# An antibody Fv against a Verrucomicrobiota glucosaminidase-like domain

The target was a mannosyl-glycoprotein endo-beta-N-acetylglucosamidase-like domain-containing protein from Verrucomicrobiota, and the sequence used may represent just one domain of it. Its site consisted mostly of loops, bordered by parts of several helices.

Target sequence: MSTLSDTYASQFHACAIRPEHAAAVQAEAERIRLHRQRYATVAAQFTGMPWWVPGILHSLESGLSFHQNLHNGAPLSARTVQIPRDRPIAGTPPFTWEESAREALVCGGLDQITDWSPGQALATFENYNGTGYRKRGVPSPYLWSFTDQYRCGRYTADGRYDPLAVSRQCGCAALLKIIF

Starting Fv, heavy and light variable domains: VH: EVQLVESGPALVKPTQTLTLTCSFSGFSLDDNIFSISWIRQPPGKALEWLALIGKYFKKEYITYSSSLKTRLTISKDTSKSQVVLTMTNMDPVDTATYYCARMLSVRPRGLAGLDLWGRGTLVTVSS VL: QPVLTQPPSASGTPGQRVTISCSGSSSNIGAYGVSWYQQVPGTAPKLLIYGNNNRPSGVPDRFSGSKSATSASLAISGLQSEDEADYYCAATDSSLNVPNVFGGGTKLTVL

A model of the two together, with the target as the first chain:
Amino acid sequence: MSTLSDTYASQFHACAIRPEHAAAVQAEAERIRLHRQRYATVAAQFTGMPWWVPGILHSLESGLSFHQNLHNGAPLSARTVQIPRDRPIAGTPPFTWEESAREALVCGGLDQITDWSPGQALATFENYNGTGYRKRGVPSPYLWSFTDQYRCGRYTADGRYDPLAVSRQCGCAALLKIIF
Amino acid sequence: EVQLVESGPALVKPTQTLTLTCSFSGFSLDDNIFSISWIRQPPGKALEWLALIGKYFKKEYITYSSSLKTRLTISKDTSKSQVVLTMTNMDPVDTATYYCARMLSVRPRGLAGLDLWGRGTLVTVSS
Amino acid sequence: QPVLTQPPSASGTPGQRVTISCSGSSSNIGAYGVSWYQQVPGTAPKLLIYGNNNRPSGVPDRFSGSKSATSASLAISGLQSEDEADYYCAATDSSLNVPNVFGGGTKLTVL
């Protein structure tokens, strides 16, 4: 039993979507639901994975573009070139979004996760994004943006943590509150 | 302070092996956030990318320019905050300023470009 | 020939707007974000624009980028004498499998 998973579960149950963001969170959740069957096709290839796992990651990582891979947002017309390189390993370009997304989730270690309760799901999403916020001991906007668990602070494009910068991206926990 | 500093020999004879070191501070390569590239620029000519080293989840990724890959080796020494480039069989056409540069390597925070560069080190290949 | 084609030179007078073009293909600019670098002679390149039109912290808003199909453009408004430099575009190229292919560079002269 993970202490982090328990902490995130408690935070999730206590958090509320900020009223000024409620319409935006609802709209993004509805866009995710619109494509539920595509996410379910990917999730079905993993033991116990809910359909909203690829859906939430797609929102955070690629802005719900089915023309970009889940690995790093590159086009599906070629294997990835940078980090990660030469992905997907199998198949030939152009790739379907579904086959590329499945491979990206395996790269991220999500094939190792069978418990998708909110606390474990949020810990897993944070690991997918990177643990820089966790290491700094501050709330991750990747998880908590648009909820009362986050007000400001993010890493900017120059790689610095700016405690005054504000994420404008809807966080995983906000989406999960609506979808769950 | 976040910085990169290149070091290595200013003069190399043809056929010798060049070893360049990029010393970095103020960030880490152990987070899958940043990668280090080597780029060269012959005098008066365009920039040419050579190699990249970075991390994606728990796996290290190394990439070389396809035309130079048999001559290049890149590695990192995490304990010293250094990245090392080795280039074999140097030739006078390899005379250039060699730069190391950093890139944000993870996620759609935007595919950031090479946002931090060292000052460069001129390597002359001559008998 | 460079994979990304830039004019070898451009010029303008202080206060004017200058644009620098970068022509590529579907395997680079057509598929990937474009970055732009400024290089003052004798110094290292400095990132001006990434992801087609984003400025890193500390870059003045008179620098802007755009992309249409397989071409990109850097615009410099309110031209200043300190803008005299070489400018390079760059992008990933999937057919060459290169994370950063650079244009040939444009020498900007401020008259």

Every structure here was a computed model of the complex, and every binding outcome was a prediction from such models, not a measurement. Residues are numbered sequentially along each chain, without an antibody numbering scheme.

The site included a long target loop running from H71 through R87, a helical patch around C107, G108 and Y128, and an edge at A157 to G159. Each trial put a mutation into the incumbent, the best design up to that point, and compared the two.

## CDR-H2 and the light chain along the long loop

With heavy-chain Y56E in place, predicted binding in the first trial was far weaker than for the starting design. This CDR-H2 tyrosine had packed against target I83, P84 and C107 and hydrogen-bonded to the backbone of H71. The glutamate variant gave no reliable model of the complex, so its contacts could not be read. Replacing an aromatic ring with a charge in such nonpolar surroundings was the likely cause, and the mutation was dropped.

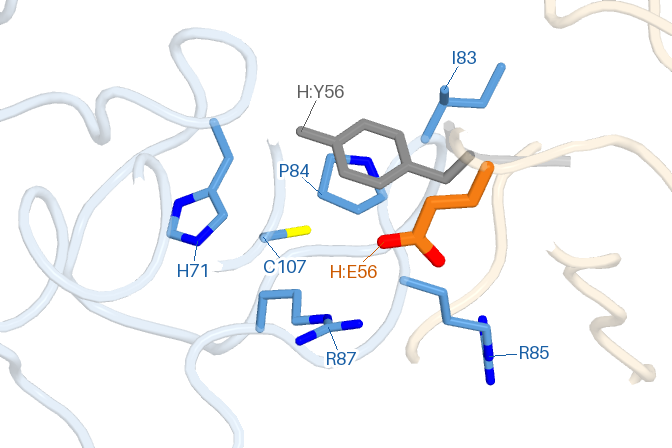
Heavy-chain Y56E is shown near target H71, I83, P84 and C107, with the old side chain gray, the new one orange and target residues blue, as in all the close-ups. Here and below, any dashes link polar atoms that lie close in one sampled model; the text follows the consensus of the predictions, so the two can differ.

Provided light-chain N97L was present, the Fv's hold on the target was predicted to loosen. The CDR-L3 asparagine had formed a hydrogen bond to target R85 through its own backbone, whereas leucine only grazed V81. Since leucine has the same backbone groups, the loss suggested that the loop sat differently when it carried a nonpolar side chain beside this charged stretch. The starting design remained the incumbent.

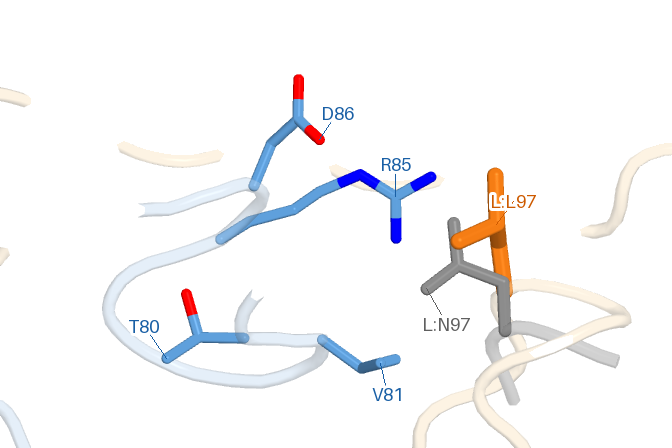
Light-chain N97L is shown with target T80, V81, R85 and D86.

Judged against the incumbent, the light-chain Y32M variant had a far looser predicted hold. The CDR-L1 tyrosine had rested on target P75, and with methionine no dependable binding arrangement emerged. Aromatic faces stack well on proline rings, and a flexible side chain probably could not supply the same flat surface, despite being hydrophobic. Tyrosine was retained.

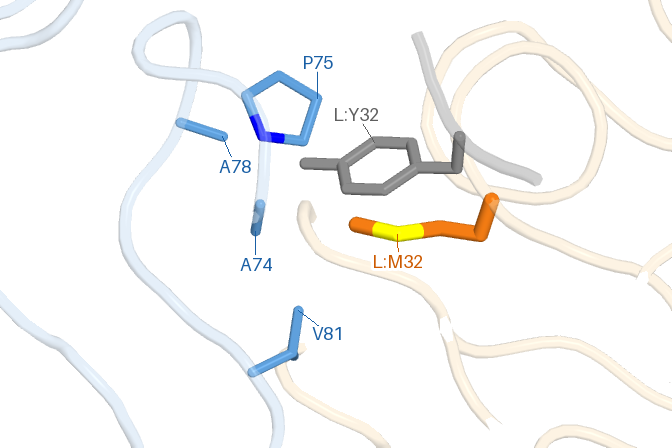
Light-chain Y32M is shown with target A74, P75, A78 and V81.

The models gave reason to expect that heavy-chain Y61E made binding stronger. The CDR-H2 tyrosine had packed on target I83, P84 and R85 and hydrogen-bonded to R87. Glutamate still lay against I83 and P84 and formed a hydrogen bond to the R85 backbone. A negative charge plausibly suited the neighborhood of these arginines, although no salt bridge appeared.

Elsewhere, heavy-chain R107 came to pack on the target's own E61, while hydrogen bonds from heavy-chain Y56 to target H71 and from light-chain P99 to target Q82 were lost. The gain may therefore have reflected a wider resettling of the interface. Heavy-chain Y61E was carried forward in the new incumbent.

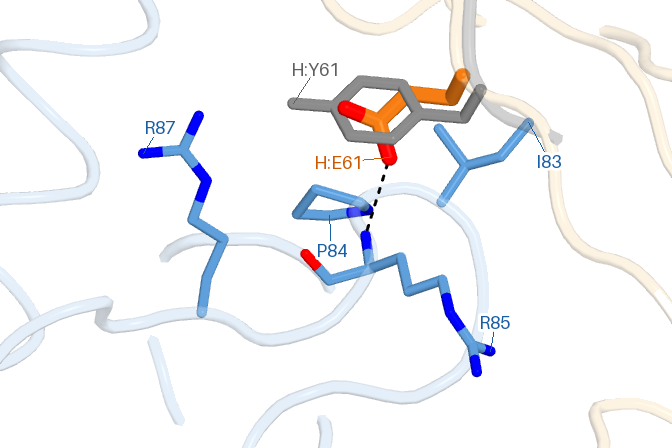
Heavy-chain Y61E is shown with target I83, P84, R85 and R87.

## CDR-L3 and the neighboring heavy-chain loops

Light-chain D93W, when compared with this incumbent, produced far looser predicted binding. The CDR-L3 aspartate had only brushed target V81, and tryptophan found no stable contact. Light-chain N97 also lost its hydrogen bonds to target R85, and heavy-chain R107 left target E61. Such widespread losses suggested that the aspartate helped shape the loop, or that the bulky replacement displaced the Fv. The mutation was discarded.

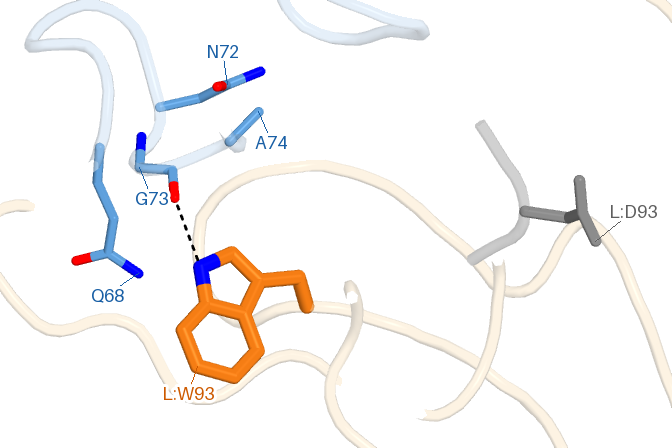
Light-chain D93W is shown near target Q68, N72, G73 and A74, with the old binder superposed on the new pose.

Judged against the incumbent, heavy-chain L104I conferred essentially no change in predicted binding. Both residues packed on target A157 from CDR-H3. That small nonpolar contact seemed indifferent to where the side chain branched, and leucine stayed.

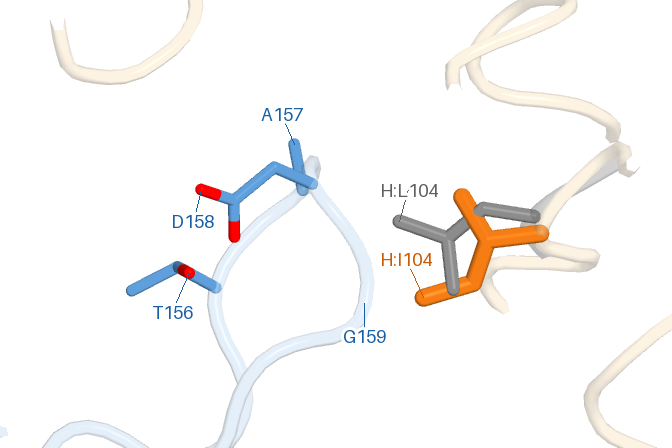
Heavy-chain L104I is shown with target T156, A157, D158 and G159.

With light-chain T92D in place, modeled binding was about the same as for the incumbent. Aspartate reproduced the threonine's packing on target V81 and its hydrogen bond to Q82, consistent with either small polar residue fitting this part of CDR-L3. A hydrogen bond from light-chain N97 to target R85 disappeared without evident cost. The mutation was not adopted.

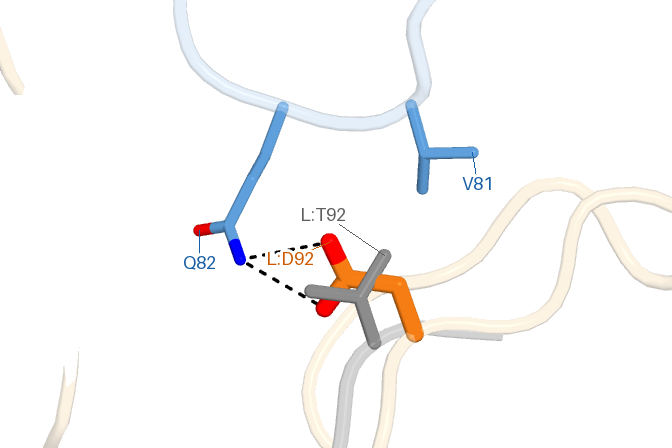
Light-chain T92D is shown with target V81 and Q82.

Once light-chain P99Q was present, the Fv's hold was predicted to loosen greatly. The CDR-L3 proline had packed on target Q82, but glutamine made no lasting contact. Heavy-chain L52 came off target I83, light-chain Y32 came off P75, and light-chain N97 lost its backbone bond to R85. New contacts with target R85 from heavy-chain E61, I62 and T63 did not compensate. Proline restricts the backbone, so its removal may have changed the loop's shape and shifted the whole Fv. Proline was kept.

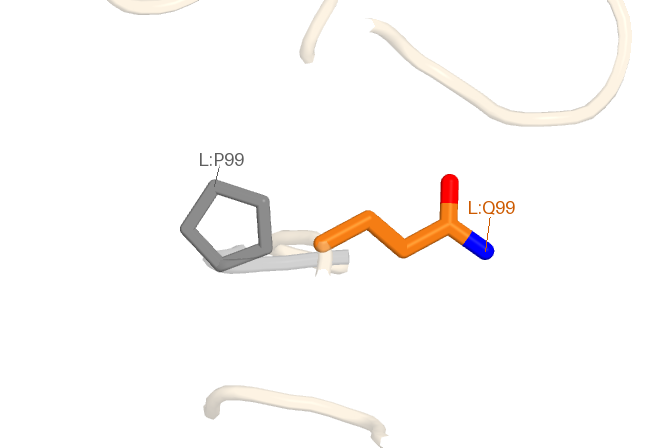
Light-chain P99Q is shown with the old binder superposed on the new pose and no target residue near enough to draw.

Against the incumbent, the heavy-chain F57I variant's predicted hold was neither firmer nor looser. The CDR-H2 phenylalanine had covered target C107, G108 and Y128, and isoleucine kept G108 and Y128. Meanwhile heavy-chain D31 and N32 gained packing on target G132 and G130, respectively, which may have offset the lost C107 contact. An aromatic ring appeared optional on this helical patch, but the incumbent stood.

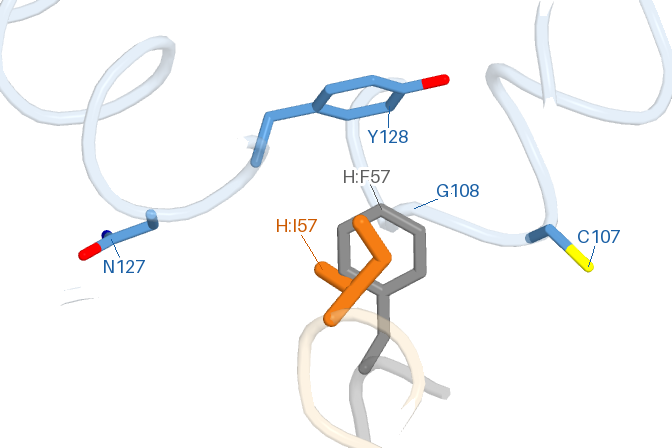
Heavy-chain F57I is shown with target C107, G108, N127 and Y128.

There was reason to expect that light-chain T92W made binding weaker. Tryptophan packed on target Q82 but lost the threonine's hydrogen bond to it, along with the V81 contact. The bond from light-chain N97 to target R85 also went, though it had done so harmlessly with T92D. Together, these variants suggested that the position favored a compact polar side chain. Threonine remained.

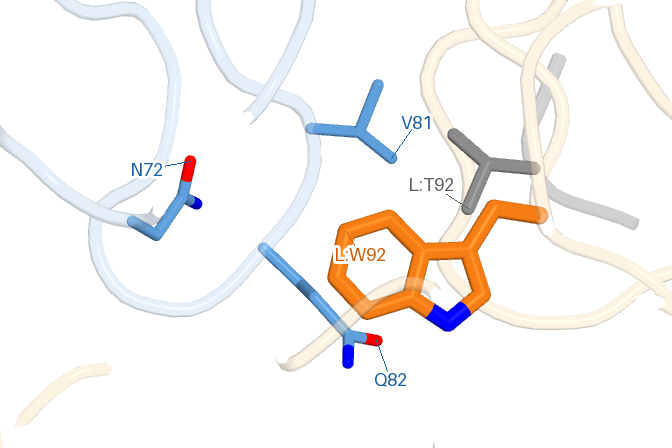
Light-chain T92W is shown with target N72, V81 and Q82.

Heavy-chain I33V produced predicted binding roughly equivalent to the incumbent's. Either residue in this CDR-H1 position merely skimmed target G132, so removing a carbon probably gave up little. Heavy-chain P108 gained packing on target Y142, and light-chain N97 again lost a hydrogen bond to R85. Isoleucine was left in place.

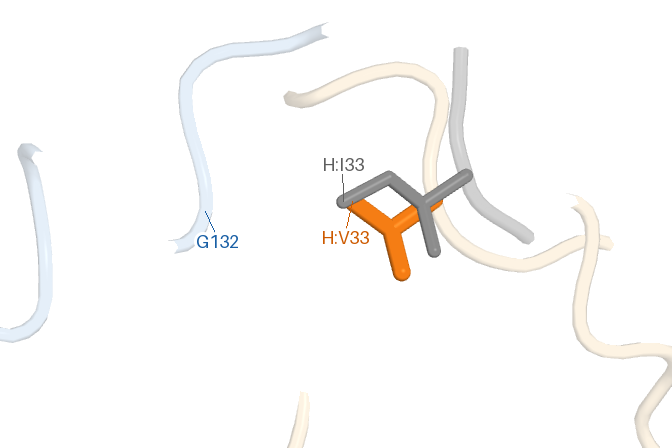
Heavy-chain I33V is shown with target G132.

Relative to the incumbent, light-chain P99L conferred diminished predicted binding. Leucine still packed on target Q82, and the only loss was the light-chain N97 bond to R85 that other variants had shed without penalty. The contacts thus did not explain the result. Since leucine fared less badly than glutamine, nonpolar packing may have supplied part of proline's value and backbone restraint the rest. The mutation was set aside.

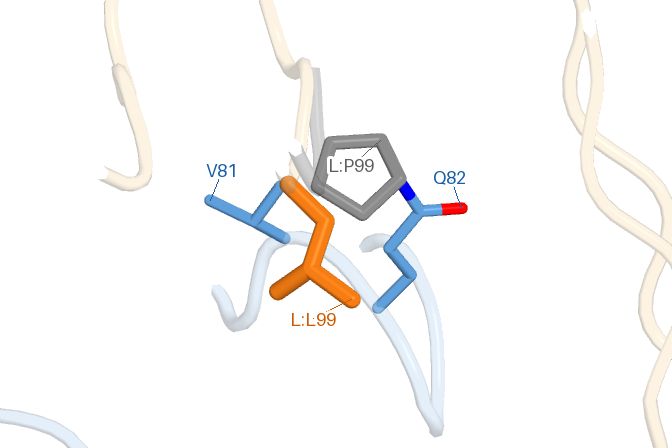
Light-chain P99L is shown with target V81 and Q82.

## CDR-H3 and the tip of CDR-L3

With heavy-chain R109Q in place, predicted binding stayed close to the incumbent's. The CDR-H3 arginine had made only glancing contact with target E61, and glutamine lightly touched E61, Q68 and N72. Light-chain N97 once more lost a hydrogen bond to target R85. The arginine had formed no salt bridge, which may explain why its charge was dispensable. The incumbent was unchanged.

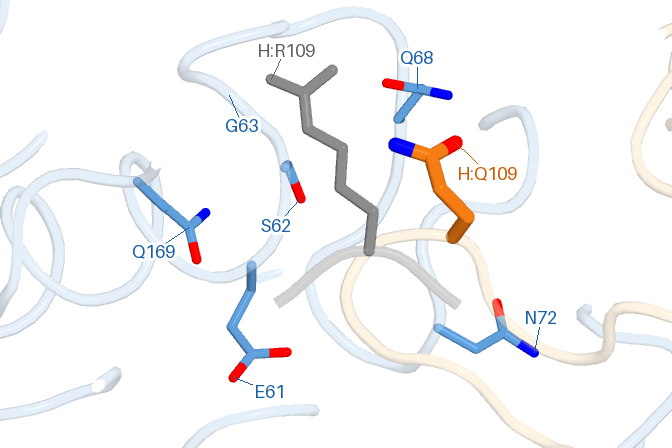
Heavy-chain R109Q is shown with target E61, S62, G63, Q68, N72 and Q169.

Provided light-chain N97R was present, the Fv's hold was predicted to tighten. In the incumbent, the asparagine had hydrogen-bonded to target R85 and D86. Arginine preserved the bond from its own backbone to R85, formed a salt bridge with D86, packed on V81 and hydrogen-bonded to the backbone of R79 and T80.

Its length and charged tip apparently let it span this stretch of loop, outweighing the nearby positive charge of target R85. Leucine had offered none of that polar chemistry. Light-chain N97R joined heavy-chain Y61E in the incumbent.

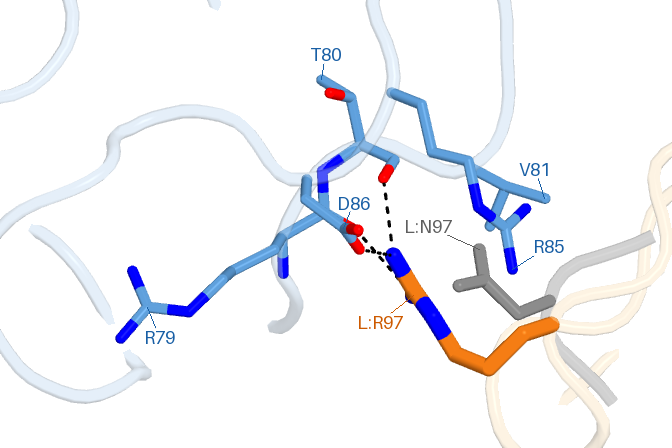
Light-chain N97R is shown with target R79, T80, V81, R85 and D86.

Judged against that new incumbent, the heavy-chain D115V variant had a firmer predicted hold. The aspartate, near the end of CDR-H3, had only skirted target A157, D158 and G159, while valine packed on A157. Removing a negative charge near D158 and adding nonpolar contact could both have helped.

The effects also spread. Heavy-chain N32 gained hydrogen bonds to the backbone of target N127 and Y128, and heavy-chain S35 packed on I83. Heavy-chain F34 left target G159, and heavy-chain R102 lost its bond to the D158 backbone. The local and distant contributions could not be separated, and the mutation was carried forward.

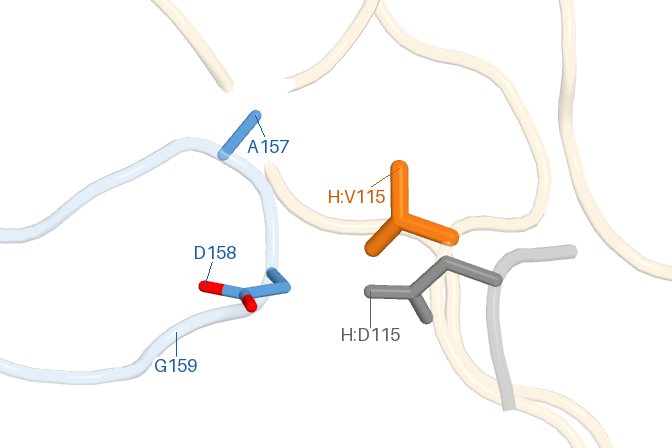
Heavy-chain D115V is shown with target A157, D158 and G159.

The models suggested that heavy-chain R109I made binding neither stronger nor weaker. In this incumbent, the arginine packed on target N72 and shared a backbone-to-backbone hydrogen bond with target E61. Isoleucine packed on N72 and I83 but lacked that bond, and heavy-chain P108 left target S62. The exchange appeared to balance out, reinforcing the impression of a tolerant position. Arginine stayed.

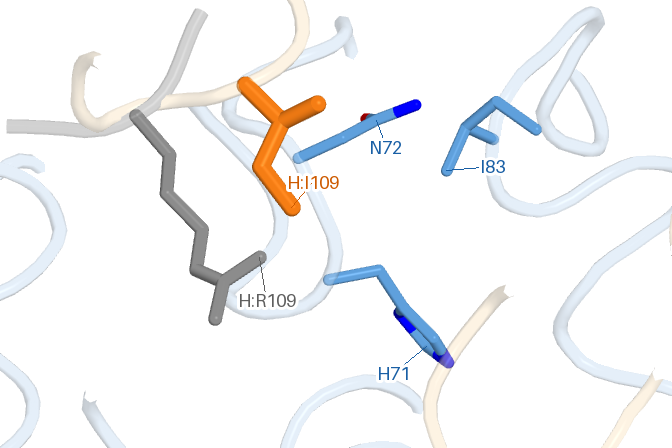
Heavy-chain R109I is shown near target H71, N72 and I83, with the old binder superposed on the new pose.

## The interface as a whole

The best design carried heavy-chain Y61E + heavy-chain D115V + light-chain N97R. It was predicted to bind far better than the starting Fv, and its interface was modeled with confidence.

Final Fv: VH: EVQLVESGPALVKPTQTLTLTCSFSGFSLDDNIFSISWIRQPPGKALEWLALIGKYFKKEEITYSSSLKTRLTISKDTSKSQVVLTMTNMDPVDTATYYCARMLSVRPRGLAGLVLWGRGTLVTVSS VL: QPVLTQPPSASGTPGQRVTISCSGSSSNIGAYGVSWYQQVPGTAPKLLIYGNNNRPSGVPDRFSGSKSATSASLAISGLQSEDEADYYCAATDSSLRVPNVFGGGTKLTVL

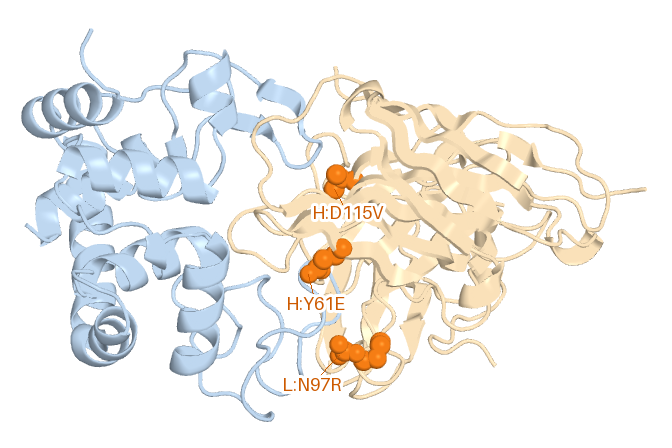
The whole final complex is shown with the target pale blue, the binder pale orange and the side chains that differ from the start as orange spheres.

The predictions favored a binder built around the target's long loop. They supported tyrosine at heavy-chain 56 against target I83, P84 and C107, and at light-chain 32 against target P75. Along the loop's charged end, they favored glutamate at heavy-chain 61 beside target R85 and arginine at light-chain 97 reaching D86 and the R79–T80 backbone. In CDR-L3, they preferred a small polar residue at light-chain 92, aspartate over tryptophan at 93, and proline at 99.

Away from that loop, the models favored nonpolar side chains at heavy-chain 57, facing target G108 and Y128, and at heavy-chain 104 and 115, facing target A157. Heavy-chain 33 and 109 tolerated the substitutions tried. The predictions argued against giving up the rings of heavy-chain Y56, light-chain Y32 or light-chain P99, putting tryptophan at light-chain 92 or 93, placing leucine at light-chain 97, or leaving an acidic side chain at heavy-chain 115 next to target D158.